Design review: a minibinder for a cyanobacterial DNA uptake protein

The target is a DNA uptake protein from Cyanobacteriota, and the sequence used may be a single domain of it. The binding site consists of two helical stretches, around residues 68 to 78 and 87 to 92, and the loop that joins them.

Target sequence: MVLSRWFASANKINIHTNALASKIKQDPYYRFQSDLEIEIGAQLGIKIDVNIASVDDWLRLPGISITQARSLVEIINSGINFLCLEDLAAALGVSVLKIQSWQPILYFAYYADDSFHAPAKVNPNNATLNQLIKIPNLSQDIAQQILIDRESNGKYRHIADLQKRLNLTPDFAYHLMNYFQFSN

Starting binder, 63 residues: MDEEEDEIEILRRRFRRFQSSGDDEERIDFIAILFKLLRESKNSERSRRRRRFALRGLFKLLQ

This is the structural model for those sequences.
Amino acid sequence: MVLSRWFASANKINIHTNALASKIKQDPYYRFQSDLEIEIGAQLGIKIDVNIASVDDWLRLPGISITQARSLVEIINSGINFLCLEDLAAALGVSVLKIQSWQPILYFAYYADDSFHAPAKVNPNNATLNQLIKIPNLSQDIAQQILIDRESNGKYRHIADLQKRLNLTPDFAYHLMNYFQFSN
Amino acid sequence: MDEEEDEIEILRRRFRRFQSSGDDEERIDFIAILFKLLRESKNSERSRRRRRFALRGLFKLLQ
């Protein structure tokens, strides 16, 4: 027991060798069972963007019911943003302390619209630099490449077209699918 | 009382009234009011209480 606890403590930073981390990584719908699992998920780079989250995304959080997940999605689909953890706690009717452990995997993106009426997704064929850089993990460099590429080589037809033309990793292209739409 | 607290209290009284009646039309009307309140709110400290009241109300009413 003591030796096992020592090795677990010494390997805390290297969670990728942990069988639990592998289980969480393999299943994109994995429902977290504890604060430890949430911390592992955060270290693996798992994020839930609360303002575009699907029902399936919300269901990953411990204690969220399908009825609650549907209600949260309806609020964000109406163009209302959660700006901080306190907003989410208020909606759920709980103290911030009850959901504070979710913070490491939550992301509160503010979309660059002065009105709450704006659509949730961005069209990269006509988006401004400001709209593009508000997308989580989309750097200013990639945003500028989108602007230059669309003027030089024409509009993007779908996410795979954008991925190929900008030489993006599949994981990053999958991330952008949550924020881009290509219809006019 | 400041203006924001009076508005919240008026909305609380209206919410309690419609809950006793159980009228679906009043529920839909109240949902519309809460959406309007949220769309008019600015991200400021002054608006935070109003916004959180409306978020709580919407969540309850949309379930």
């Amino acid at each position: 027991m003591v030796l096992s606890r020592w090795f677990a403590s010494a390997n805390k930073i290297n969670i990728h060798t942990n069988a639990l981390a592998s289980k969480i990584k393999q299943d994109p719908y994995y429902r977290f069972q504890s604060d430890l699992e949430i911390e592992i998920g955060a270290q693996l780079g798992i994020k839930i963007d609360v303002n575009i989250a699907s029902v399936d995304d919300w269901l990953r959080l411990p204690g969220i019911s399908i009825t609650q997940a549907r209600s949260l999605v309806e609020i964000i689909n109406s163009g209302i943003n959660f700006l901080c953890l306190e907003d989410l706690a208020a909606a759920l009717g709980v103290s911030v302390l009850k959901i504070q452990s979710w913070q490491p995997i939550l992301y509160f993106a503010y979309y660059a619209d002065d009105s709450f009426h704006a659509p949730a997704k961005v069209n990269p064929n006509n988006a401004t630099l400001n709209q593009l850089i508000k997308i989580p993990n989309l750097s200013q460099d990639i945003a500028q490449q989108i602007l230059i590429d669309r003027e030089s080589n024409g509009k993007y037809r779908h996410i795979a077209d954008l991925q190929k033309r900008l030489n993006l990793t599949p994981d990053f292209a999958y991330h952008l699918m949550n924020y881009f739409q290509f219809s006019n | 009382m400041d203006e924001e607290e009076d508005e919240i209290e008026i909305l609380r009284r209206r919410f309690r009234r419609f809950q006793s009646s159980g009228d679906d039309e009043e529920r839909i009307d109240f949902i519309a009011i809460l959406f309007k309140l949220l769309r008019e709110s600015k991200n400021s400290e002054r608006s935070r209480r109003r916004r959180r009241f409306a978020l709580r109300g919407l969540f309850k009413l949309l379930q």

At the start, the binder's second helix lies against target S78 and I80. Its third helix covers a largely nonpolar surface that includes target I75, F82, A91 and L92, and brings arginines up to target D87. All structures and outcomes described here are model predictions, and none has been measured. Each variant is compared with the parent sequence, meaning the best design up to that point. Mutations always refer to the binder.

1. F35K replaces a phenylalanine in the second helix that rests on target S78 and I80. The mutation is predicted to be strongly advantageous, and this variant becomes the parent sequence. K35 lies against the same two residues, while the binder shifts and its L62 picks up target I75. Lysine may suit a partly exposed spot, since its carbon chain can cover I80 while its charge stays in water, though the gain could also come from the new pose.

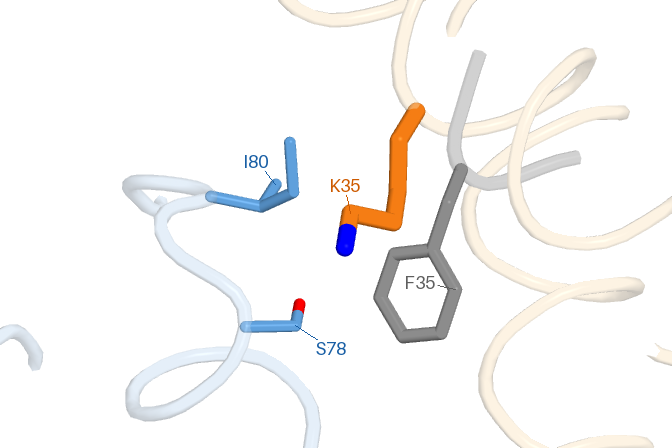
F35K beside target S78 and I80, with the old side chain in gray, the new one in orange and target residues in blue. The close-ups each come from a single predicted structure, whose polar contacts are dashed; the text follows the consensus of the predictions, so the two can differ.

2. K42A shortens a loop lysine that only grazes target L83. The predicted effect is negative, and the parent sequence is kept. A42 brushes target Y110 as the binder moves. Binder K35 gains a hydrogen bond to target S78, but N43 loses target L83 and L62 loses target I75. The cost seems to lie in this rearrangement, since the lysine itself touches so little.

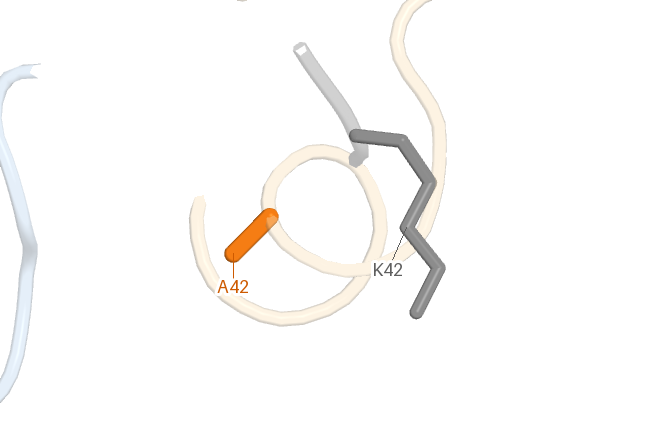
K42A with the old binder laid onto the new pose and no target residue close enough to draw.

3. R52A trims a third-helix arginine that, in the current parent sequence, lies against target A90 and no longer pairs with target D87. This is predicted to be advantageous and is carried forward. A52 makes only a glancing contact with A90, and binder K35 gains a hydrogen bond to the backbone of target S78. Alanine favors helices, and removing an unpaired charge from an arginine-rich stretch may ease repulsion within the binder.

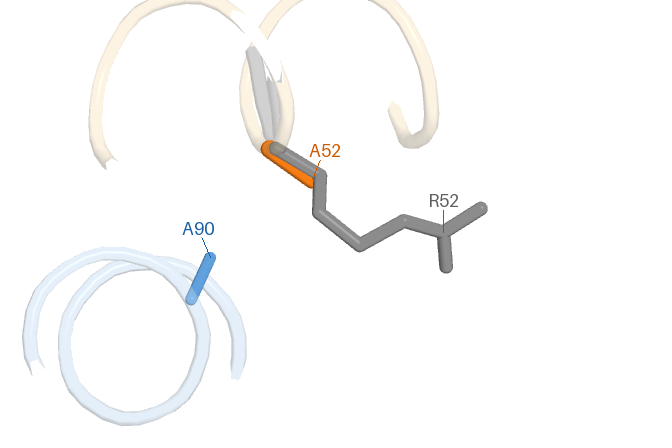
R52A next to target A90.

4. L38V puts a smaller, branched side chain in place of a second-helix leucine that sits on target I80. The mutation is predicted to be tolerated, with no clear gain, so L38 stays. Valine still reaches I80 and binder R39 joins it there, while binder L55 loses target F82. A compact aliphatic group appears sufficient for this contact.

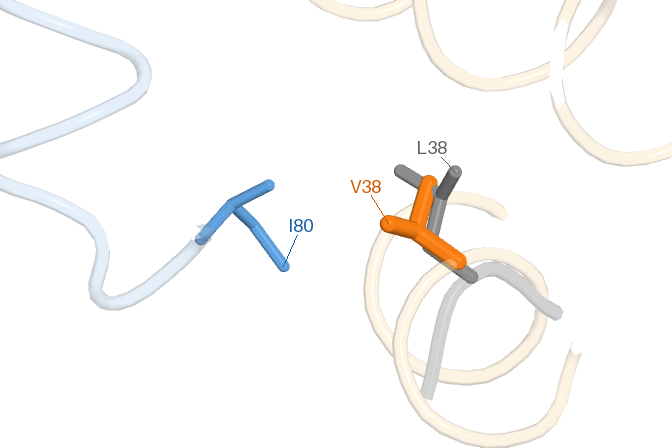
L38V and target I80, with the old binder laid onto the new pose.

5. R51I changes a third-helix arginine with three roles: a salt bridge to target D87, a hydrogen bond to the backbone of target N81, and packing against target L83. The predicted effect is strongly negative, and the variant is dropped. I51 hardly reaches D87. The binder slides, bringing its I31 and L34 onto target I80, while K35 loses target S78 and L55 loses target F82. Isoleucine offers neither a charge nor a side-chain hydrogen bond donor, which probably leaves this part of the interface unanchored.

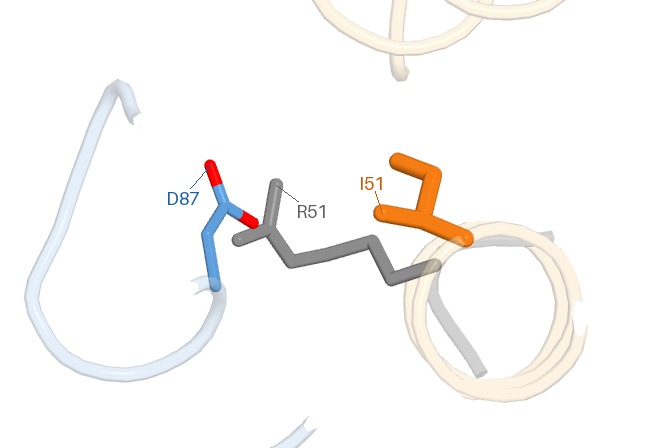
R51I near target D87, with the old binder laid onto the new pose.

6. I28E+K42A+S44D alters one second-helix residue and two loop residues. I28 and S44 have no lasting contact with the target, and K42 skims target L83. Together the mutations are predicted to be advantageous, and all three enter the parent sequence. E28 and D44 also stay clear of the target and A42 still skims L83, so the contacts do not explain the gain. Less positive charge or less exposed hydrophobic surface might help. No single mutation can take the credit, and K42A alone was unfavorable in an earlier background.

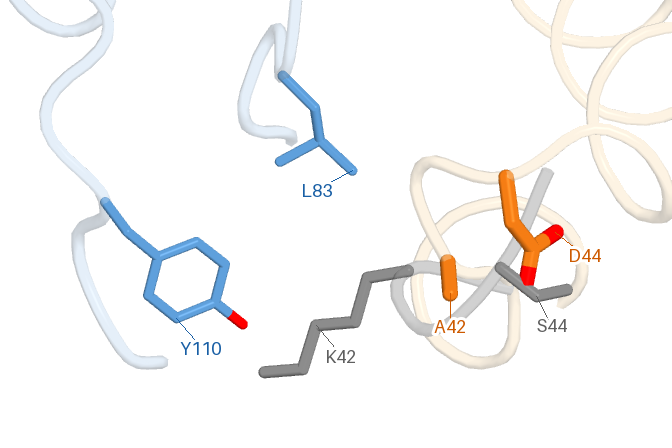
K42A and S44D, with target L83 and Y110.

7. R51Y substitutes an aromatic ring for the arginine that engages target N81, L83 and D87. The variant is predicted to be damaging and is not kept. Tyrosine preserves the hydrogen bond to the N81 backbone and lies against target I80 and D87, but it cannot form the salt bridge. The pose changes, and binder K35 and L38 both leave I80. Keeping one polar link may explain why the penalty is smaller than with isoleucine.

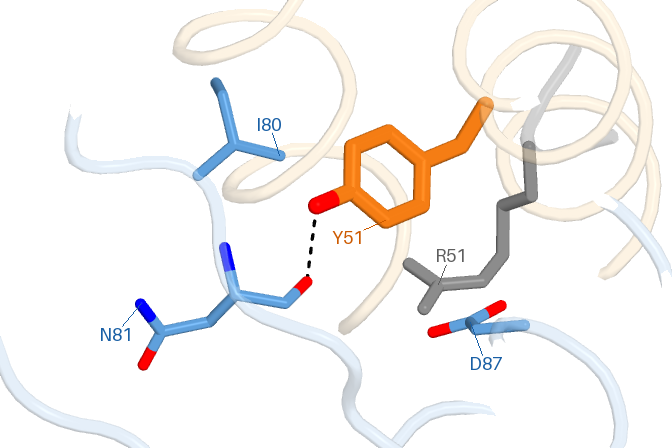
R51Y among target I80, N81 and D87, with the old binder laid onto the new pose.

8. L62F enlarges a leucine near the binder's C-terminus that rests on target E74 and I75. Its predicted effect is negative, so the leucine remains. F62 keeps both contacts and adds target S78, and binder Q63 reaches target T67, but binder N43 loses target L83. The larger ring may disturb the fit at the other end of the interface, outweighing the extra contacts.

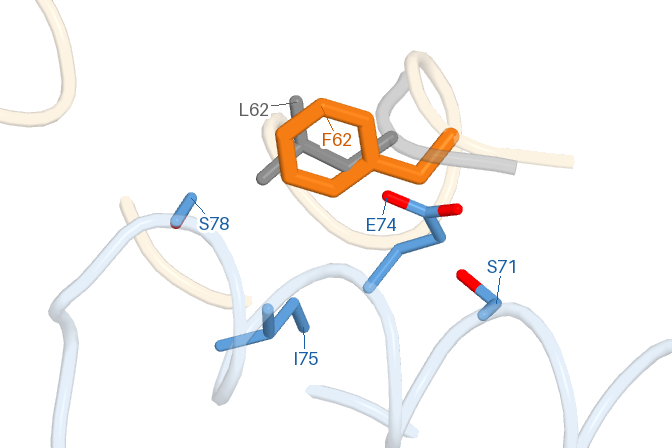
L62F with target S71, E74, I75 and S78, the old binder laid onto the new pose.

9. L38F places a bulkier side chain where leucine meets target I80. This is predicted to be severely damaging, and the parent sequence stands. F38 touches both I80 and target L83, while binder R51 loses L83 and its hydrogen bond to the backbone of target N81. The ring probably intrudes on space the arginine needs, which would explain why valine is accepted here and phenylalanine is not.

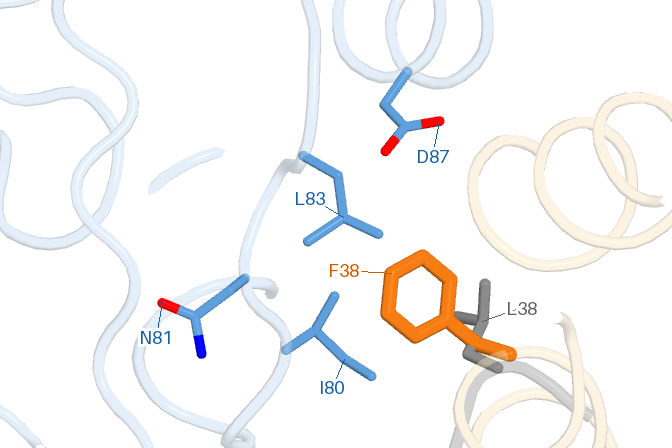
L38F with target I80, N81, L83 and D87, the old binder laid onto the new pose.

10. R51K keeps the positive charge of the arginine that links target D87, N81 and L83. The predicted effect is negative, and R51 is retained. Lysine forms the salt bridge to D87 but gives up the other two contacts. Charge alone seems insufficient, since arginine's longer reach and broad guanidinium group let it serve several partners at once.

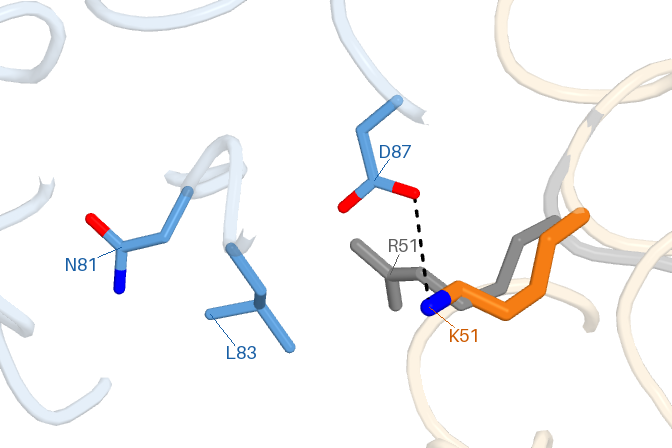
R51K facing target N81, L83 and D87.

11. R56K exchanges a third-helix arginine that donates a hydrogen bond to the backbone of target A91 and lies over target G93. The exchange is predicted to be damaging and is left behind. K56 loses both interactions and makes only faint contact with target A90. Arginine's shape and donor groups probably suit the exposed carbonyls at the end of this target helix better than a single amine does.

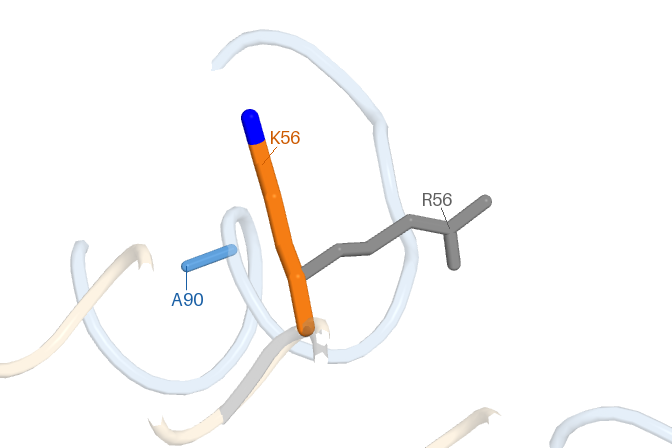
R56K near target A90, with the old binder laid onto the new pose.

12. E26L+R49G+R56H combines mutations at two helical positions that have no steady hold on the target with one at the arginine contacting target A91 and G93. For the set, the predicted effect is negative, and none is adopted. L26 and G49 remain away from the target. H56 forms hydrogen bonds to the backbones of target A90 and A91 but loses G93, and binder R51 loses its bond to target N81. Glycine may loosen the helix that carries R51, but the three effects cannot be separated.

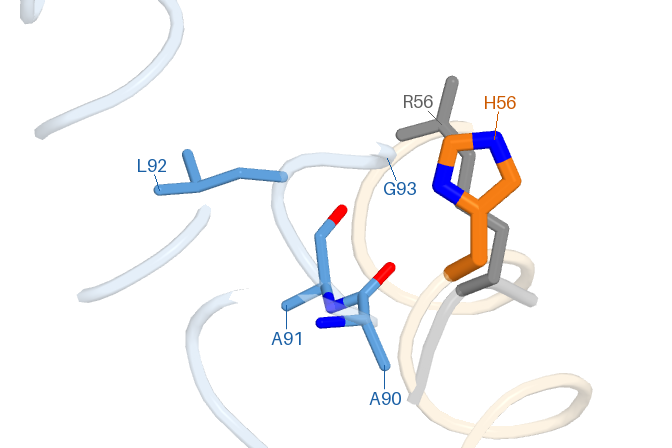
R56H alongside target A90, A91, L92 and G93.

13. L62V reduces the leucine that lies on target E74 and I75. It is predicted to be tolerated, with essentially no change, and the parent sequence is unaltered. V62 keeps E74 and trades I75 for target S71. This edge of the interface appears to accept a smaller aliphatic residue more readily than an aromatic one.

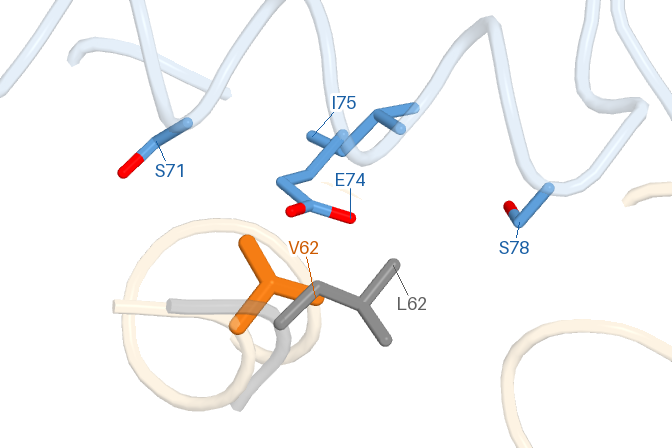
L62V with target S71, E74, I75 and S78.

14. R51S puts a short polar side chain in place of the arginine spanning target N81, L83 and D87. The mutation is predicted to be highly damaging and is discarded. S51 makes no stable contact with the target, binder K35 loses target I80, and binder N43 loses target L83. Serine is probably too short to reach the arginine's partners. Tyrosine and lysine, which each keep one polar link, cost less than serine and isoleucine, which keep neither.

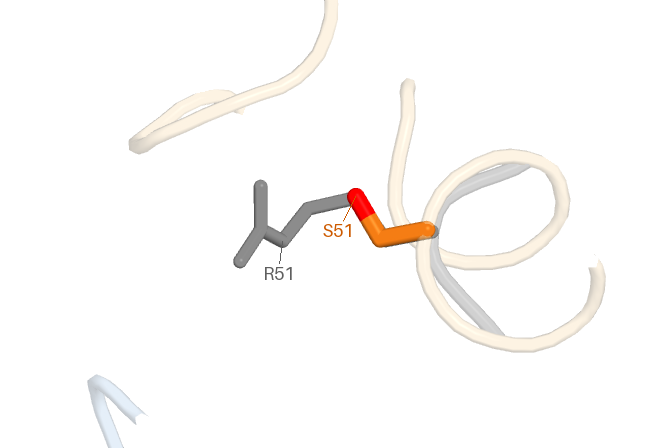
R51S with the old binder laid onto the new pose and no target residue near enough to draw.

15. L38N swaps the leucine on target I80 for a polar residue of similar size. The predicted effect is negative, so L38 is kept. In a shifted pose, N38 leaves I80 and forms hydrogen bonds with the backbone of target N81 and, through its own backbone, with target Y110. Binder I31 and L34 move onto I80, while K35 loses target S78 and I80, and N43 loses target L83. The new polar bonds apparently do not repay the loss of the original packing.

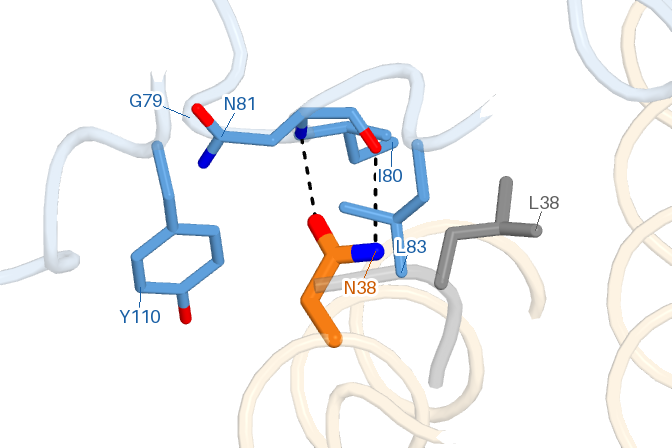
L38N with target G79, I80, N81, L83 and Y110, the old binder laid onto the new pose.

The best design overall is variant 6, which carries I28E+F35K+K42A+S44D+R52A. It is predicted to be far better than the starting binder, and its interface is modelled with confidence.

Final sequence: MDEEEDEIEILRRRFRRFQSSGDDEEREDFIAILKKLLRESANDERSRRRRAFALRGLFKLLQ

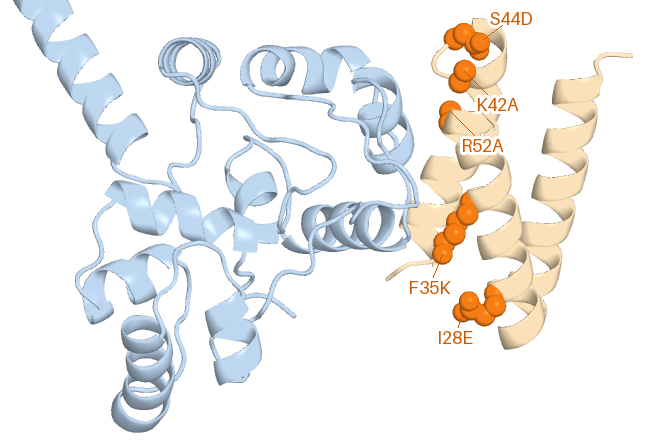
The final complex, with the target in pale blue, the binder in pale orange and side chains that differ from the start as orange spheres.

Against this target, the predictions favor an arginine at binder position 51 that reaches target D87, L83 and the N81 backbone together, as every replacement tried fares worse. Arginine is also preferred to lysine at 56, by the backbone of target A91. Binder L55, L58 and F59 cover the nonpolar surface formed by target L72, I75, F82, A91 and L92, while R39 bonds to the backbone of target S78 and N43 meets target L83 and C84. These five positions are not varied, so their preferences are untested.

Around target S78 and I80, the predictions favor lysine over phenylalanine at binder position 35, and leucine or valine at 38. Leucine or valine also suits 62, beside target E74, and alanine does better than arginine at 52. They disfavor phenylalanine at 38 or 62, asparagine at 38, and mutations that add contacts at the expense of those made by R51.